Interviewer: The target is a peptidase inhibitor family I36 protein from Nonomuraea glycinis.

Target sequence: MRVRRLMATLGSAAMVSAAVLAGASAASADAADLEACQAQKAVCFFANGVEGEPASYPGAPTTCTVLPFTVHTEFNFSTKAIQVYRTTDCTGHALTFPANDFHTFNGFDGRSFKAAS

Starting minibinder: MIKNVKYSNEDLVLEFIETDDPDFPYVGYLYPKDGSRGSDKSSELQVKTEEDVEEIIPVLVRRKGLKKVQ

Designer: All structures and outcomes here are computed predictions, with no experiment to confirm them.

Interviewer: The first mutant makes binder changes L30→I and K48→N. L30 rests on target F102, and K48 on target E51. Does it gain or lose predicted affinity?

Designer: It loses a great deal. No reliable pose emerges, so I can't single out either change. The starting design remains our template, the best so far.

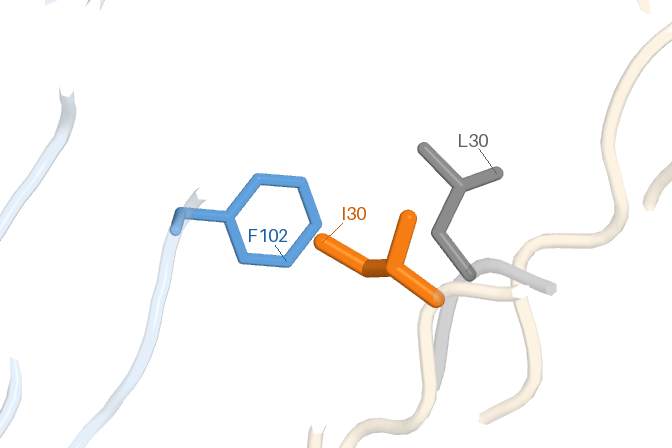
L30→I overlaid on the template's pose near target F102, with the old side chain gray, the new one orange and the target blue. Only one of the repeated predictions is pictured each time, with dashes for its possible hydrogen bonds; some don't hold up in repeat predictions, and the text doesn't count them.

Interviewer: Now K48→N comes with E55→D, where the helix glutamate sits near the target's like-charged D30. Would the modelled binding be weaker?

Designer: Yes, much weaker, with no dependable pose. Aspartate keeps the negative charge, but K48→N, shared with the previous mutant, could be responsible.

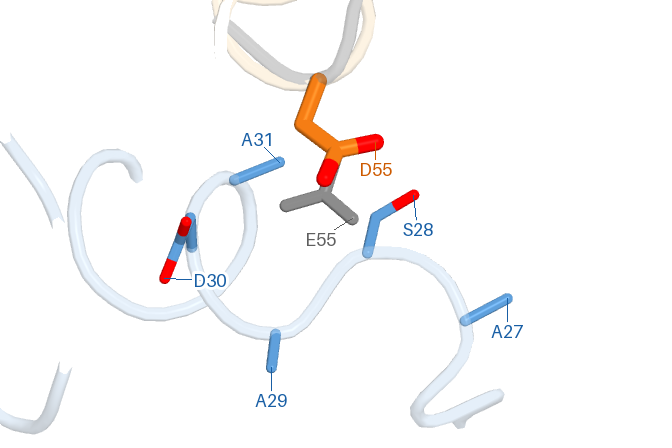
E55→D overlaid on the template's pose near target A29, D30 and A31.

Interviewer: How do E55→T and V59→F affect predicted affinity? Helix residue V59 touches target A31 and E35.

Designer: They probably raise it, and this becomes the template. T55 lies against target D30 and A31, while F59 reaches L34, E35, Q38 and F77. Binder K48 also gains a salt bridge to E51. Less charge repulsion and a better-filled surface may both contribute.

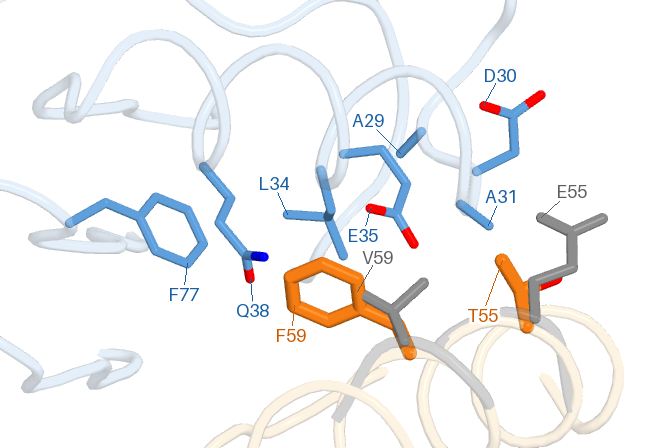
E55→T and V59→F with target D30, A31, L34, E35, Q38 and F77.

Interviewer: Should we expect improvement from E44→L with K48→I? E44, in the binder's fourth strand, pairs its backbone with target F102 and T104.

Designer: No, expect a steep decline, with no trustworthy placement. Isoleucine cannot make K48's salt bridge, though leucine's share in the loss is unknown.

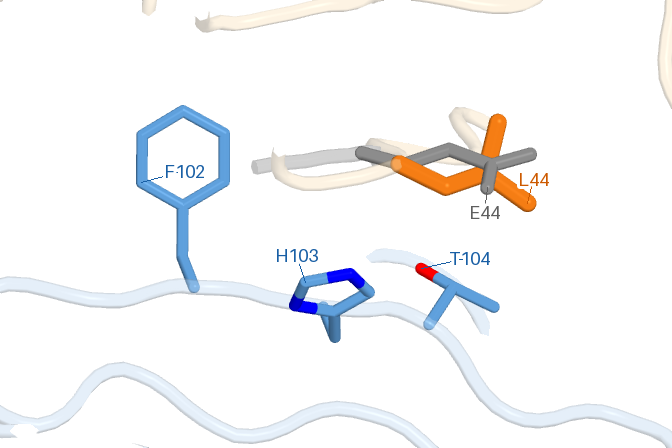
E44→L overlaid on the template's pose beside target F102, H103 and T104.

Interviewer: Helix residue I57 has no steady target contact. Does I57→G gain or lose predicted affinity?

Designer: Neither, so the template stays. Glycine makes no lasting contact either, although binder I56 now meets target A29. Glycine generally destabilizes helices, but no cost shows here.

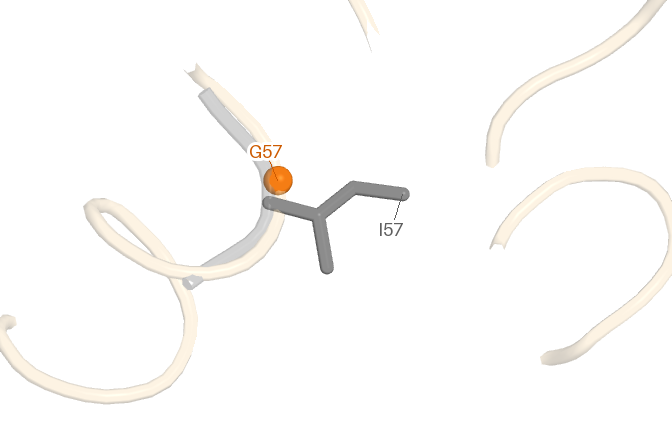
I57→G, with no target residue close enough to draw.

Interviewer: Strand residue V47 leans on target V50. Would V47→Q weaken modelled binding?

Designer: Yes, greatly. Glutamine touches target G49 and hydrogen-bonds to V50's backbone, but binder E44 loses its pairing with F102, L45 leaves V50, and K48's salt bridge breaks. A long, polar side chain seems to unsettle the strand.

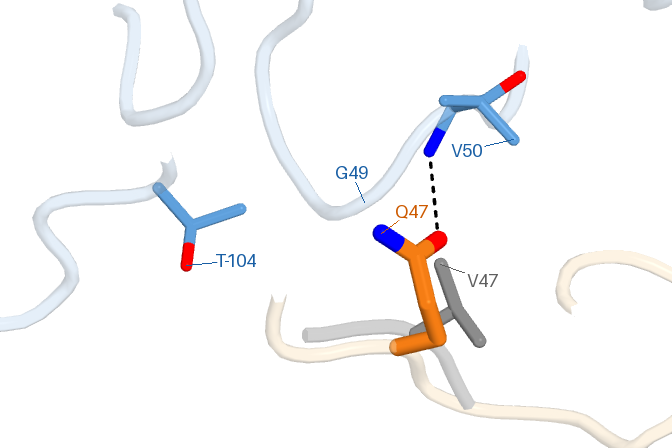
V47→Q with target G49, V50 and T104.

Interviewer: How do L12→Y and F16→L affect predicted affinity? Both sit in the second strand, without stable target contacts.

Designer: They probably leave it unchanged, and we keep the template. The replacements don't engage the target either, which likely explains it.

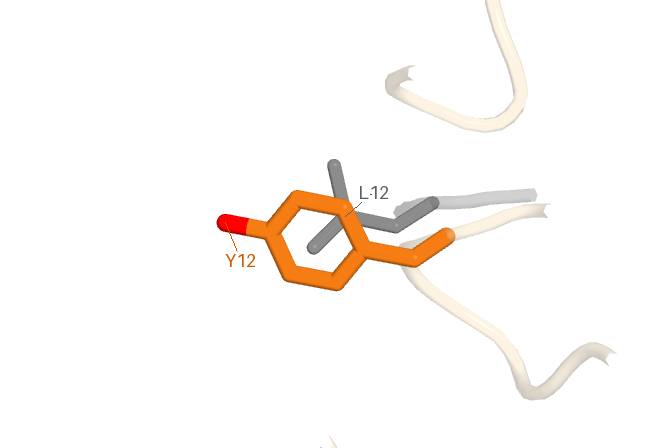
L12→Y, with no target residue within drawing range.

Interviewer: Should S43→Y with F59→H improve things? Strand residue S43 hydrogen-bonds to target D101 and the F102 backbone, while F59 covers the patch around L34 and F77.

Designer: No, expect a large decline, and the model cannot settle on a pose. Tyrosine may crowd serine's site, and histidine may be too polar for that patch.

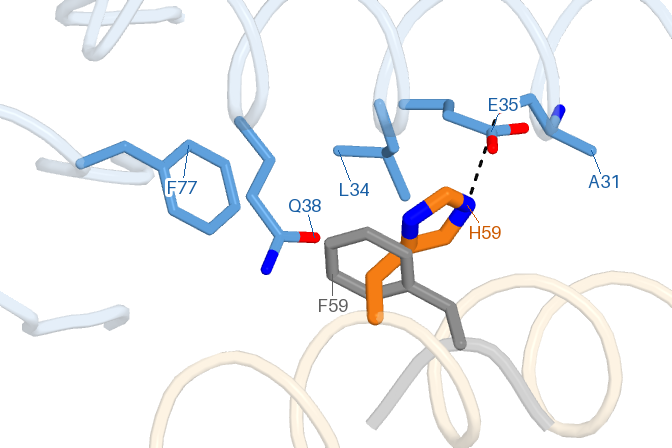
F59→H with target A31, L34, E35, Q38 and F77.

Interviewer: Take L30→I with L45→F. Both leucines contact target F102, and L45 also touches V50 and F75. Is predicted affinity gained or lost?

Designer: Much is lost. The binder shifts, I30 comes off the target, and F45 keeps only F75. Binder L60 leaves F102 too, and S42 loses its backbone bond to H103. This hydrophobic cluster appears sensitive to shape.

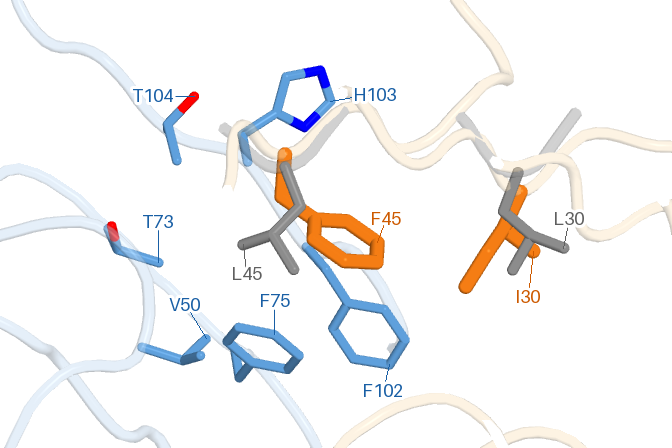
L30→I and L45→F with target V50, F75 and F102.

Interviewer: Would E44→Q with K48→N weaken modelled binding? These are the backbone-pairing glutamate and the salt-bridging lysine.

Designer: Yes, plainly. Q44 preserves the pairing, but N48 only grazes target E51, and binder L45 loses V50. Every mutant replacing K48 has declined, suggesting lysine matters, although it never changes alone.

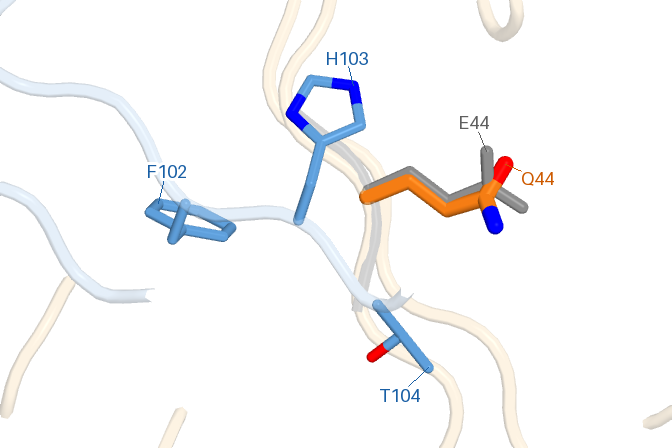
E44→Q beside target F102, H103 and T104.

Interviewer: How does F59→H with L60→V affect predicted affinity? F59 lies on the L34 patch, and its helix neighbor L60 touches target F102.

Designer: It probably lowers it sharply, and the binding mode is uncertain. Histidine is again suspect, but shorter valine might also fall short of F102.

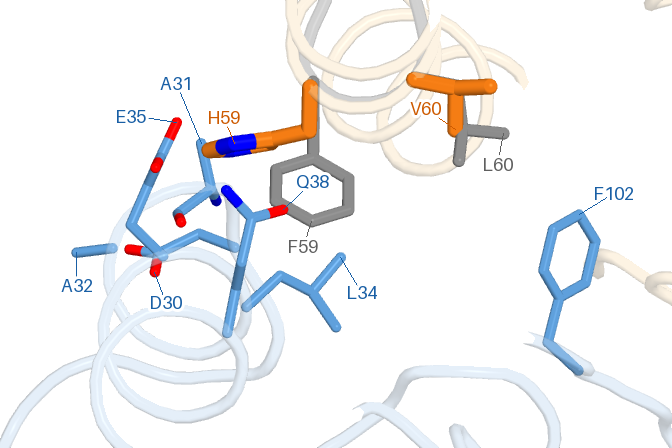
F59→H and L60→V overlaid on the template's pose near target L34, E35, Q38 and F102.

Interviewer: Should we expect improvement from F24→M and V47→T? Loop residue F24 touches target N106, and V47 touches V50.

Designer: No, expect no meaningful difference, so neither is kept. M24 contacts target N48 instead, and T47 brushes V50. Threonine's valine-like shape may explain the tolerance. Binder K48's salt bridge disappears, so that bond looks dispensable.

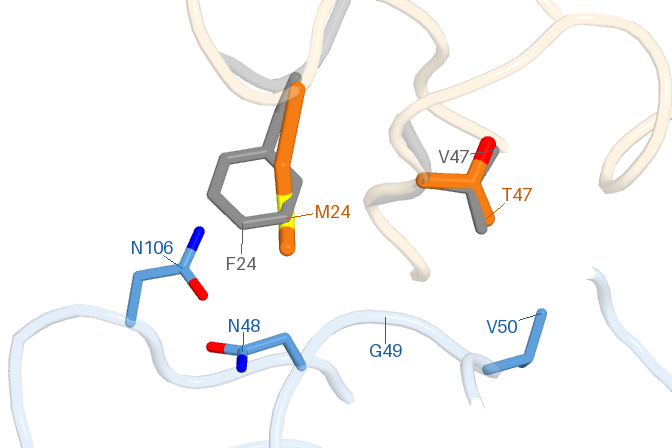
F24→M and V47→T with target N48, V50 and N106.

Interviewer: E44→F and F59→D alter the pairing strand and the helix's aromatic contact. Does predicted affinity rise or fall?

Designer: It falls a long way, without a credible pose. Aspartate would remove the ring and put negative charge near target E35. That is a plausible cause, though F44 may contribute.

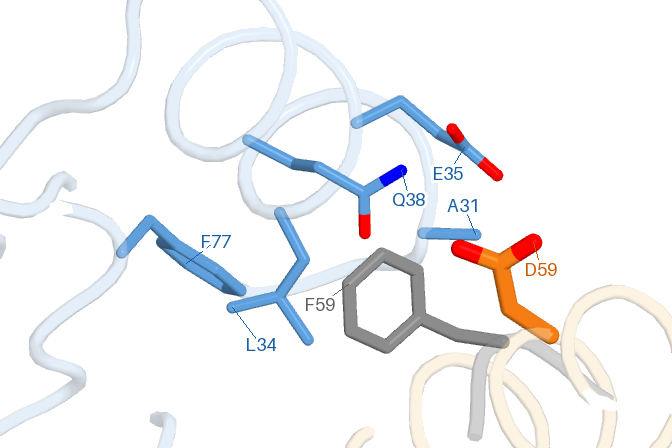
F59→D overlaid on the template's pose near target L34, E35, Q38 and F77.

Interviewer: Back at the valine beside target V50, would V47→I weaken modelled binding?

Designer: No, it would strengthen it, giving a new template. I47 scarcely touches V50, and binder K48 stops packing against E51, so contacts don't explain the gain. Perhaps this branched, nonpolar residue supports the strand better.

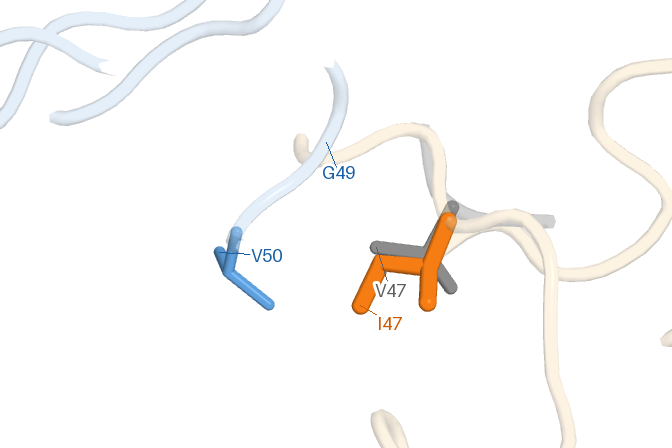
V47→I with target G49 and V50.

Interviewer: How do T49→S and I56→V affect predicted affinity? Loop residue T49 has no steady contact, while helix residue I56 now touches target L34.

Designer: They probably leave it unchanged, and the template stands. S49 stays clear, and V56 meets target V50 instead, perhaps an even trade of hydrophobic contacts.

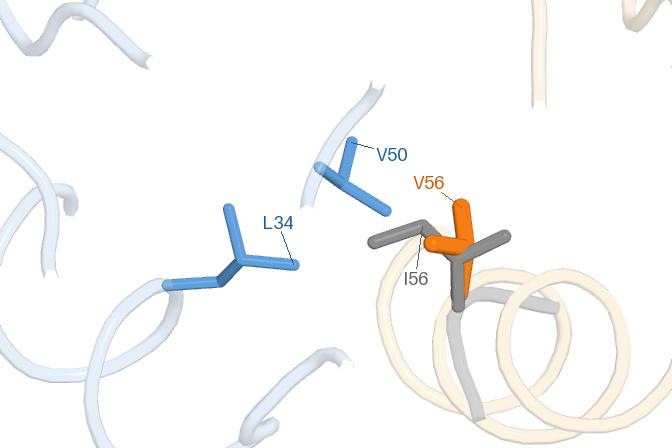
I56→V with target L34 and V50.

Interviewer: Should F24→V with R62→L improve the binder? F24 rests on target N106, and helix residue R62 forms a salt bridge with E35.

Designer: No, expect a severe decline, with no convincing pose. Shrinking the loop residue or removing the positive charge could each be costly.

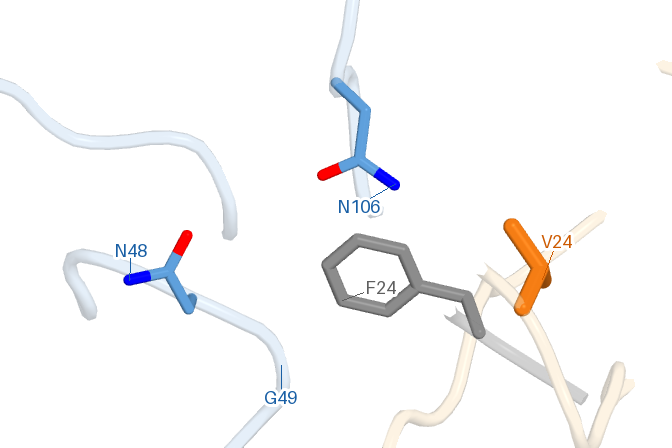
F24→V overlaid on the template's pose near target N48, G49 and N106.

Interviewer: Consider S42→H and F59→W. Strand residue S42 now skims target D101 and H103, and F59 covers the L34 patch. Does predicted affinity rise or fall?

Designer: Neither, so the template holds. H42 remains peripheral. W59 keeps phenylalanine's contacts, adds target A31 and hydrogen-bonds to E35, but binder R63 loses F77. The larger ring seems to fit, with no net benefit.

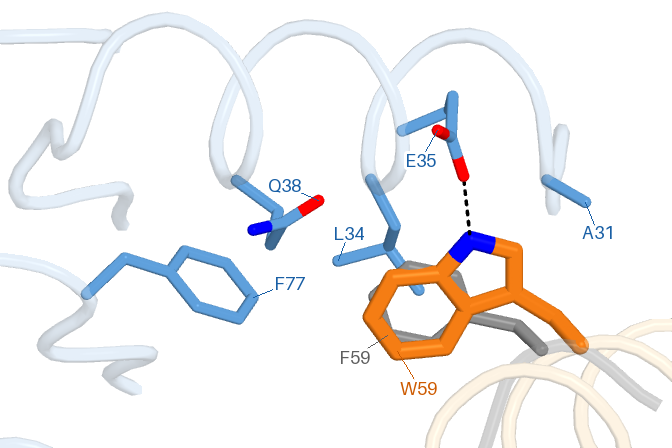
F59→W with target A31, L34, E35, Q38 and F77.

Interviewer: Would R62→K with K64→Y weaken modelled binding? R62 pairs with target E35, while K64, on the same helix, has no steady contact.

Designer: No, it would strengthen it, and both enter the template. K62 hardly reaches E35, but Y64 settles against target F102. The added aromatic contact is a likely reason, though the changes aren't separated.

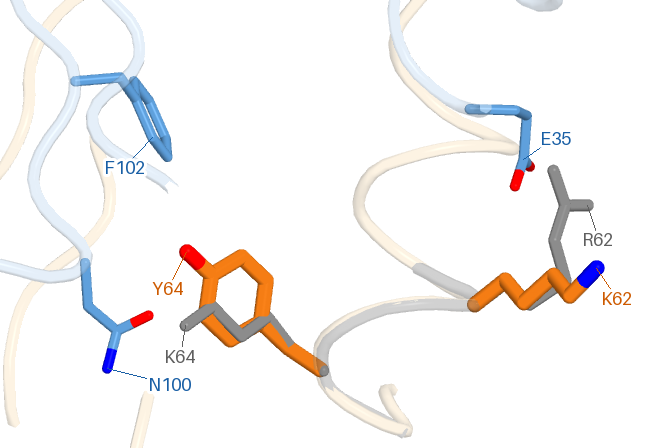
R62→K and K64→Y with target E35, N100 and F102.

Interviewer: How does M1→G with I56→V affect predicted affinity? M1 has no regular target contact, and I56 touches L34.

Designer: It probably raises it, and both are kept. G1 remains free and V56 only brushes L34, so contacts offer no explanation. I56→V also appeared in a neutral mutant, so I can't credit it alone.

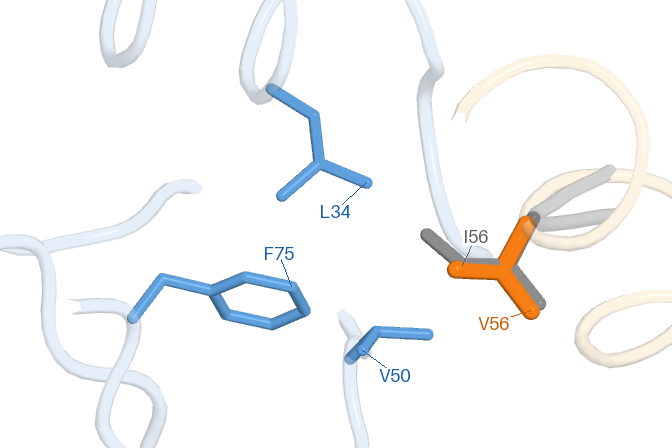
I56→V with target L34, V50 and F75.

Interviewer: Which design is best overall?

Designer: That last one, carrying M1→G, V47→I, E55→T, I56→V, V59→F, R62→K and K64→Y. It is predicted to bind far better than the start, with a confidently modelled interface.

Final sequence: GIKNVKYSNEDLVLEFIETDDPDFPYVGYLYPKDGSRGSDKSSELQIKTEEDVETVIPFLVKRYGLKKVQ

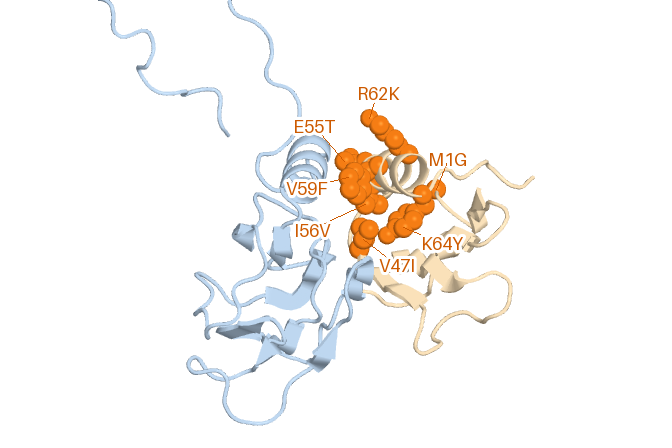
The final complex, with the target pale blue, the binder pale orange and changed side chains as orange spheres.

Interviewer: What does this target want from a binder?

Designer: The predictions favor a strand paired with target F102 and T104 through binder position 44, flanked by small, polar S43 and by Q46, which hydrogen-bonds to N106. They favor surrounding target F102 with leucines at binder positions 30, 45 and 60, plus tyrosine at 64.

On the helix, they favor phenylalanine or tryptophan at 59 against target L34 and F77, neutral threonine at 55 beside D30, and R63 bonding to Q38 and N100. Position 47 suits a compact, branched residue, preferably isoleucine.

They disfavor glutamine at 47. Less certainly, since these changes came in pairs, they argue against histidine or aspartate at 59, bulk at 43, reshaping those leucines, replacing K48, and shrinking F24 while removing the charge at 62.